The target was a bacterial cysteine-rich domain-containing protein.

Target sequence: MAIINFSKWAKVTAPLKGLKVAPYYGCQLVRPDGFDDPESPHSLDELVASLGADVVSWPLKARCCGSSLVMSEPELALELINKLLRNAQENGAQCLVTPCPLCQINLDAYQSQVNSRFKTRYNLPVLFLTQLMGIALGIAPDALGLQRNIVSPMRVLAPYL

Starting minibinder: QDEEEMELFLRFLLRIMERFMEQYEEFRRNFGGSKFSRFYDERFEKDFEAFMIVLEAVLELAN

Backbone model:
Amino acid sequence: MAIINFSKWAKVTAPLKGLKVAPYYGCQLVRPDGFDDPESPHSLDELVASLGADVVSWPLKARCCGSSLVMSEPELALELINKLLRNAQENGAQCLVTPCPLCQINLDAYQSQVNSRFKTRYNLPVLFLTQLMGIALGIAPDALGLQRNIVSPMRVLAPYL
Amino acid sequence: QDEEEMELFLRFLLRIMERFMEQYEEFRRNFGGSKFSRFYDERFEKDFEAFMIVLEAVLELAN
Repeated sequence: MAIINFSKWAKVTAPLKGLKVAPYYGCQLVRPDGFDDPESPHSLDELVASLGADVVSWPLKARCCGSSLVMSEPELALELINKLLRNAQENGAQCLVTPCPLCQINLDAYQSQVNSRFKTRYNLPVLFLTQLMGIALGIAPDALGLQRNIVSPMRVLAPYL
Repeated sequence: QDEEEMELFLRFLLRIMERFMEQYEEFRRNFGGSKFSRFYDERFEKDFEAFMIVLEAVLELAN
């Protein structure tokens, strides 16, 4: 279904060509009854592809990030974040993108704690969906708040600015 | 046609906004006033600002 075809609305064809993006739905975009089949969600993948990016295929894209657990079960939350970051990176992601603001916060803000706890070196930018779309539209990074992300996306995004 | 495709695209964006607001309201209800509140509020604001700028840009392109 080509209902999400952003390239028709962008100034240039394939504005994010070559950028490897892992779409992350979280559990809330597909539940309760979202745009997609919860077992096989595809709408975010289609949007990201329409920006010209290389969509990373990864099995954990619809799993919960543990944002609801951060305050009550912080150890479990860090474990869930570690699994997500590892799986995205293993599948070739240069960045993650999500329309879920709690997921964006959870995956962005806790990477240093995950690295310390699990002896890893994640530095994987996590973009809110409209930050990525804004870059594709030529909107200034400052206006999109990219400087306020905890893991800086600027080196990954530099070829597209 | 272009109008139909833009309508579906805008419905997708509006669904994202609806889920955004539900998450923010739930967060404020459950954790408003906690020591996490300001950190999370600032991050929600960042994403909301990016959403509104992109929505405005998309609506301008539709004209």

All structures and binding outcomes described here were predicted by computation rather than measured.

The first design made the replacements F12V and F20Y, and was strongly disfavored by the calculation. In the binder's first helix, F12 had nestled against the target's I4, F35 and L47, while F20 lay against its P101 and F128. The new complex could not be modelled with confidence. Shrinking one hydrophobic side chain and adding a hydroxyl to the other could each have hurt, and the starting sequence remained the baseline.

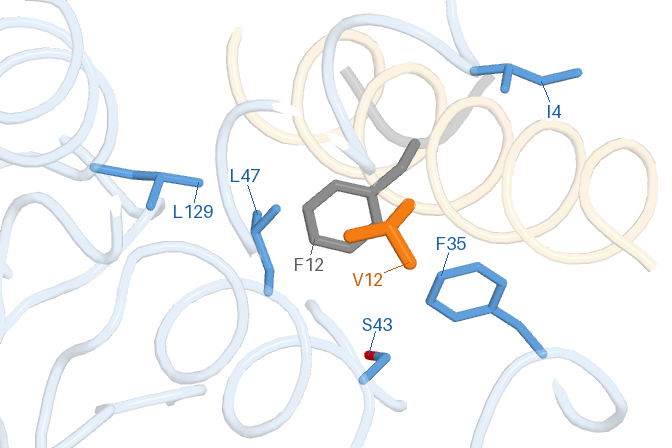
F12V near target I4, F35 and L47, with the old side chain gray, the new one orange and target residues blue. Only one of the repeated predictions is pictured each time, with dashes for its possible hydrogen bonds; the text goes by what most predictions agree on, which may be fewer bonds.

Y40F and F51N, both in the second helix, were predicted to diminish binding sharply. Y40 had hydrogen-bonded to target Y110 and touched M71, L102 and I105; phenylalanine, lacking the hydroxyl, kept only I105. N51 still hydrogen-bonded to target T130 but offered much less nonpolar surface than the ring it replaced. Either loss may have mattered.

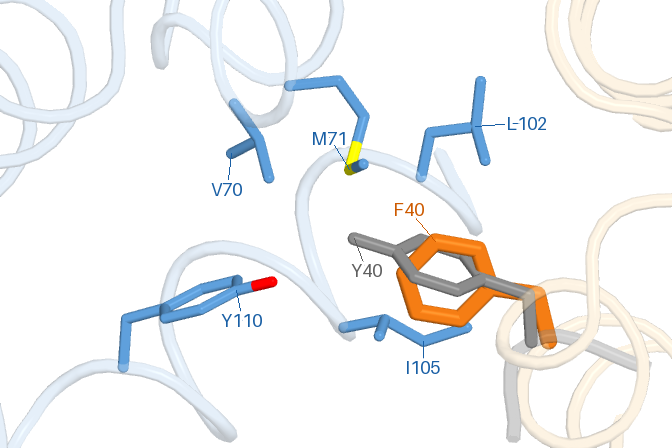
Y40F beside target M71, L102, I105 and Y110.

With E5D and L8F, expected affinity was essentially unchanged. The shorter aspartate lost the salt bridge from E5 to target K8, while F8 reached target L47, which the leucine had not. A gain may have offset a loss, or neither mattered much. The baseline stayed as it was.

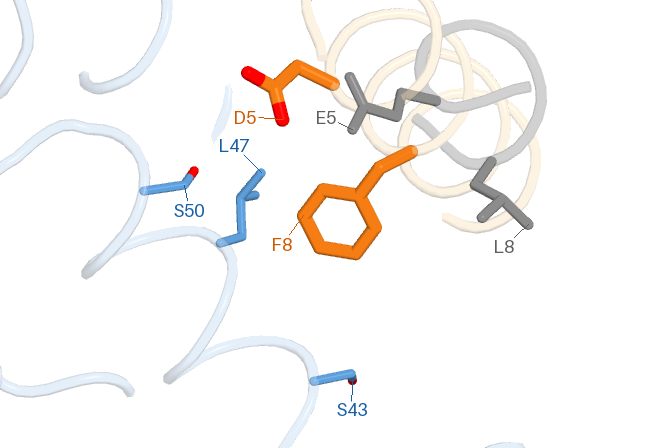
L8F and E5D, with the old binder laid onto the new pose, near target S43, L47 and S50.

The pair E42D and D47E was computed to be unfavorable. Binder position 42 lost its backbone hydrogen bond to target R148. The longer E47 added target P101 and I105 to its contact with F128, while the binder's F20 lost touch with F128. Pushing a negative charge farther among nonpolar residues may have been costly.

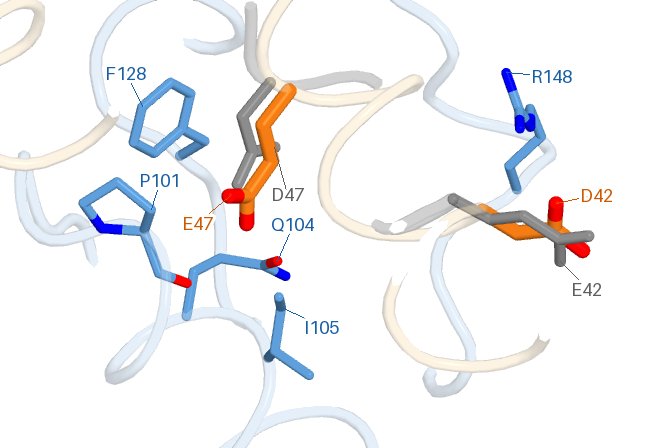
D47E and E42D with target P101, I105, F128 and R148.

Next came D47R with L61M, expected to reduce affinity greatly. R47 formed hydrogen bonds to target Q104 and N149, but the binder's K46 lost its own bond to Q104, so the arginine may have displaced a useful neighbor. Near the binder's C-terminus, M61 exchanged target W9 for A10 and L137. New hydrogen bonds did not guarantee a better prediction.

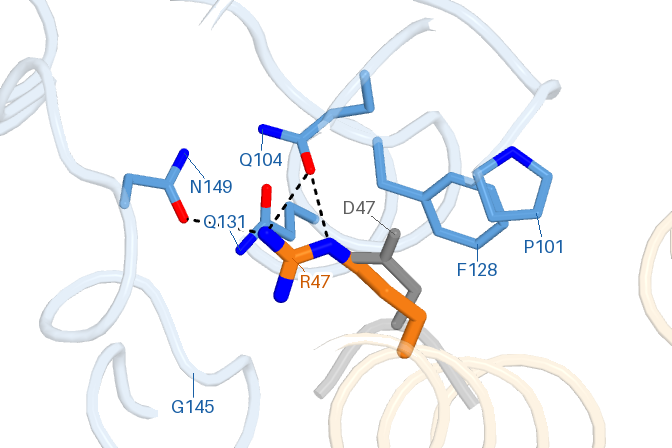
D47R among target Q104, F128 and N149.

F9A together with R43S was predicted to boost binding. F9 had touched the target's I4, F6, W9 and M133, and alanine kept only W9, but the binder's E5 now reached target S50, and its L8 reached E46 and L47. Removing the ring may have let the first helix settle differently. S43 retained contact with target I105 and gave up a hydrogen bond to the backbone of R148, but it also removed a positive charge from beside that arginine, plausibly relieving repulsion. Neither replacement could be credited alone, and both entered the new baseline.

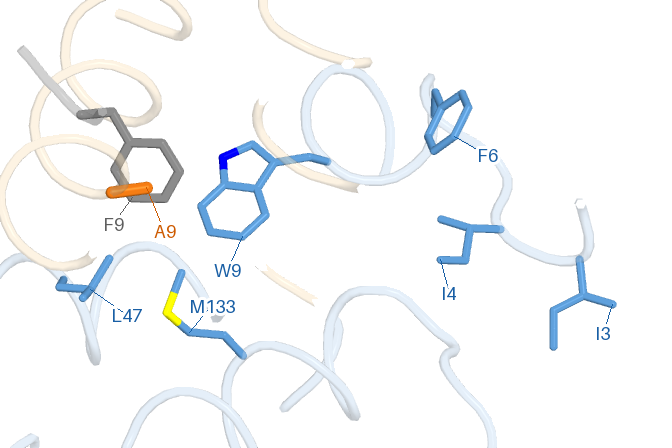
F9A facing target I4, F6, W9 and M133.

The calculation disfavored F51I with L61M. I51 preserved the backbone hydrogen bond to target T130 and added contact with F128. M61 moved from target F6, the leucine's partner in this baseline, to K8, W9 and L137. The binder's A50 lost target L144, but otherwise the contacts offered little explanation.

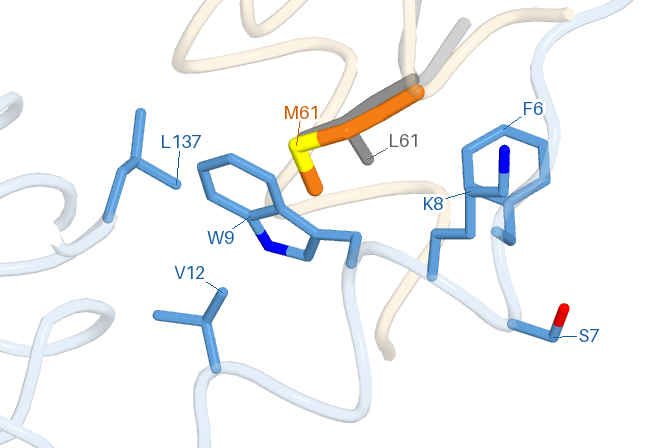
L61M near target F6, K8, W9 and L137.

A50G and E60A left predicted binding about level, and were not kept. Without its methyl group, binder position 50 lost target L144, and neighboring F51 lost its backbone bond to T130. E60 had only grazed the target, so alanine had little to give up. Binder contacts gained elsewhere, such as E26 with target L102, may have compensated.

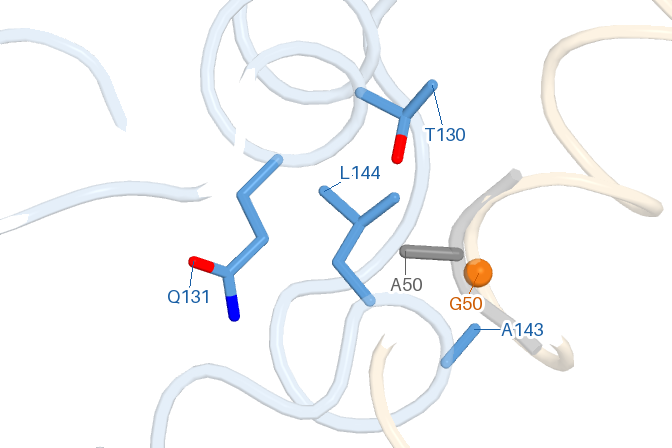
A50G beside target T130, A143 and L144.

Combining F20N with D47Q was computed to be highly unfavorable. Both new amides hydrogen-bonded to the backbone of target P99, and Q47 also bonded to T130. However, N20 kept target P101 while losing F128. These polar bonds were probably poor compensation for an aromatic ring over a hydrophobic patch, though the two replacements were not separated here.

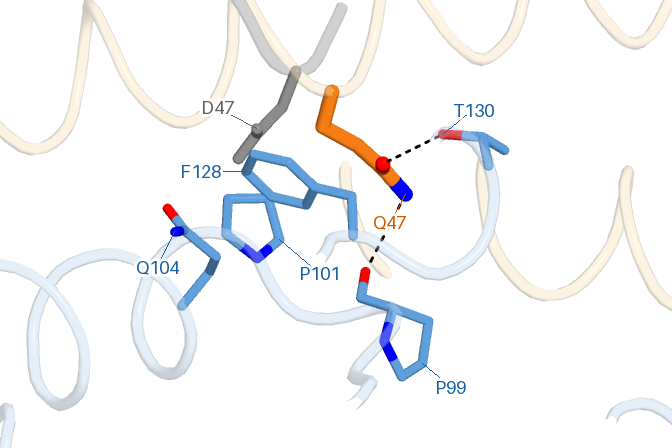
D47Q with target P99, P101, F128 and T130.

L8M and R19Q were expected to reduce affinity. Methionine touched the same target residues as leucine, E46 and L47. Glutamine, shorter than arginine, lost the hydrogen bond to the backbone of target R31 and only skimmed the surface nearby. That was the more visible loss, although the binder's F12 also slipped away from target P99.

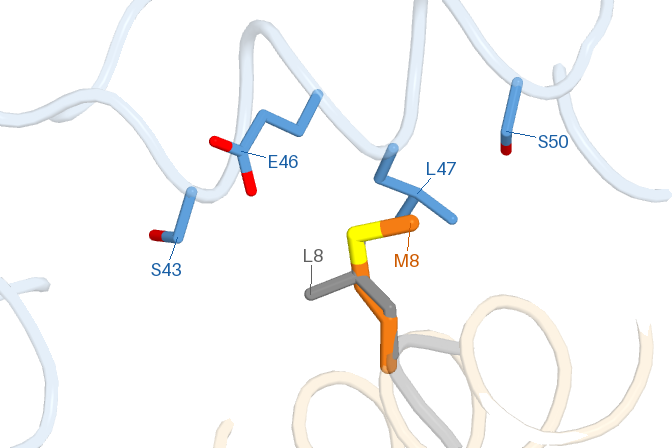
L8M against target E46 and L47.

Shortening two first-helix side chains, through L8V and R11S, was also predicted to diminish binding. V8 no longer reached target E46 and L47. S11 lost the arginine's hydrogen bond to the backbone of target F35 and scarcely brushed that residue. Both positions seemed to need length to span the gap.

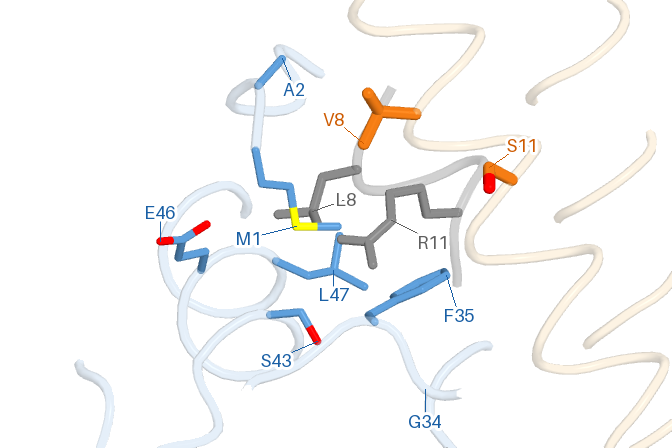
L8V and R11S near target F35, E46 and L47.

For F39L with D47Q, the calculation showed no clear preference, and the baseline held. The smaller L39 kept target A109 but lost I105 and I150. Q47 stayed against target P101 and F128, adding hydrogen bonds to the P101 backbone and to Q104, which may have balanced that loss. Glutamine was evidently tolerable here, casting more suspicion on F20N in the earlier pairing.

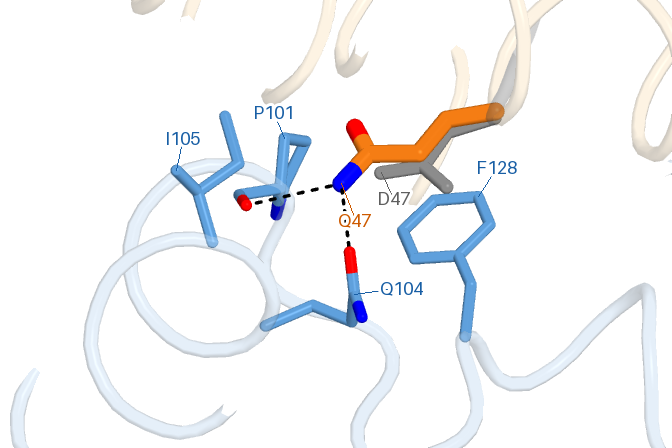
D47Q among target P101, Q104, I105 and F128.

The design carrying S43M and D47Q was expected to enhance affinity. Q47 again bonded to target Q104 and the backbone of P101; unlike aspartate, its neutral amide could donate a hydrogen bond to a backbone carbonyl. M43 touched target I105 as serine had, but with a larger nonpolar side chain and still no charge near R148. Both features plausibly helped, and the pair was carried into the baseline.

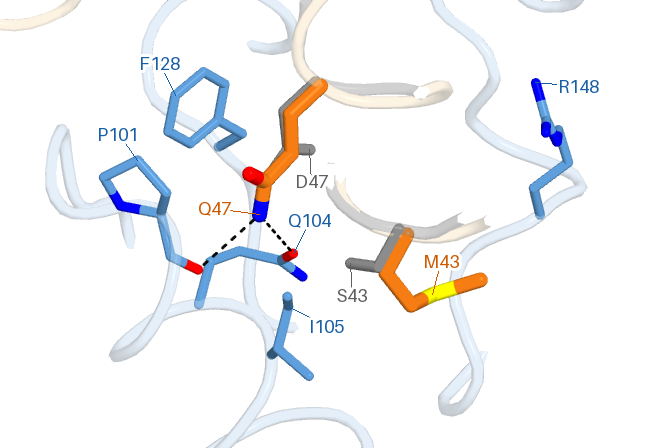
D47Q and S43M with target P101, Q104, I105 and R148.

I16R, accompanied by the reversion M43S, was heavily disfavored by the calculation. I16 had fitted against the target's P99, F128 and L129. Arginine kept P99 and touched L29 but lost the other two, and the binder's R11 and R15 lost their hydrogen bonds to the target backbone. Serine still met target I105 and had served in an earlier baseline, so a charge in a hydrophobic site was the likelier cause.

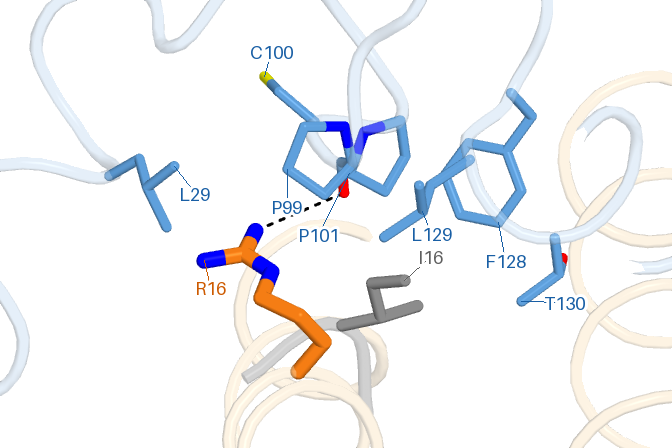
I16R near target L29, P99, F128 and L129.

The replacements Q23M and K46L were computed to be unfavorable. M23 spread over target Q28, C100, P101 and L102 but could not reproduce the glutamine's bond to the L102 backbone. L46 lost the lysine's bonds to target Q104 and N149, and the binder's E42 and E45 lost their polar links to R148. These sites appeared to prefer hydrogen bonding to extra hydrophobic surface.

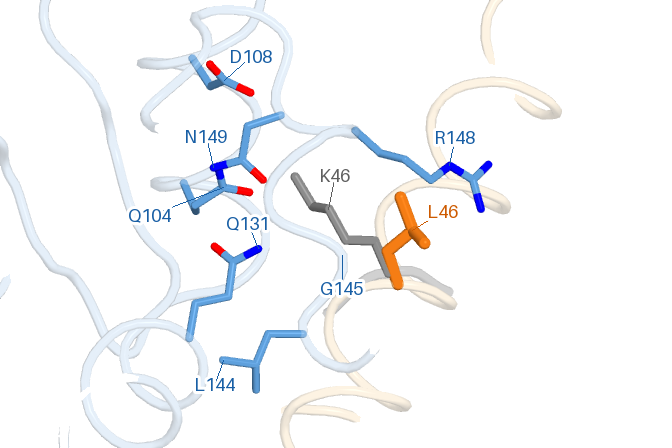
K46L beside target Q104, R148 and N149.

Pairing I16R with A50T was predicted to diminish binding severely. T50 kept target L144 and added a hydrogen bond to T130, but R16 again lost target F128 and L129, and the binder's R11 again lost its bond to F35. A large decline with two different partners pointed toward the arginine, leaving the threonine's own effect unknown.

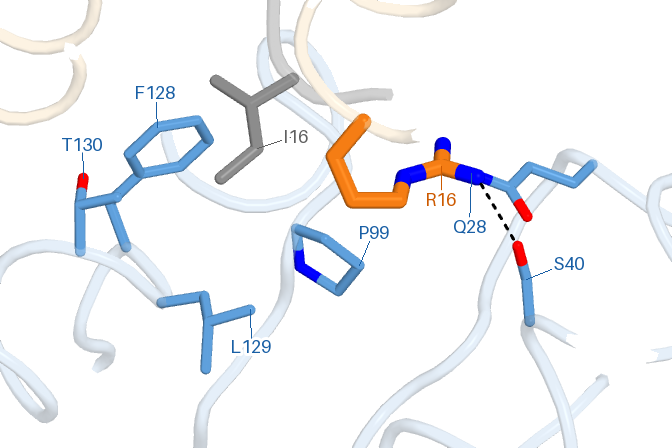
I16R with target P99, F128 and L129.

The best design overall was the baseline reached with S43M and D47Q. It differed from the start by F9A, R43M and D47Q, had a confidently modelled interface, and was predicted to bind better.

Final sequence: QDEEEMELALRFLLRIMERFMEQYEEFRRNFGGSKFSRFYDEMFEKQFEAFMIVLEAVLELAN

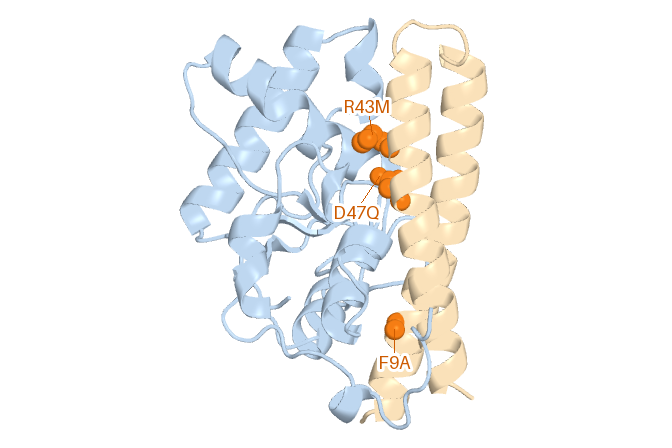
The final complex, with the target pale blue, the binder pale orange and side chains changed from the start as orange spheres.

Taken together, and remembering that replacements always came in pairs, the predictions favored a hydrophobic core with polar contacts around it. In the first helix, that meant a large nonpolar residue at 12 for target F35, L47 and L129, an aliphatic one at 16 for P99, F128 and L129, and phenylalanine at 20 over P101. Alanine sufficed at 9, while 8 seemed to need enough length to reach target L47. The second helix was best served by Y40, bonding to target Y110 beside M71, L102 and I105, and by F51 against T130.

Around that core, the calculation preferred an uncharged residue such as methionine at binder position 43 and glutamine at 47. It also favored retaining the binder's R11, R19 and Q23 to bond with the target backbone, K46 to reach target Q104 and N149, and acidic residues near target R148. The predictions argued against a charge at 16, small or more polar substitutes for the core rings, arginine or glutamate at 47, and nonpolar replacements for the hydrogen-bonding side chains at the rim.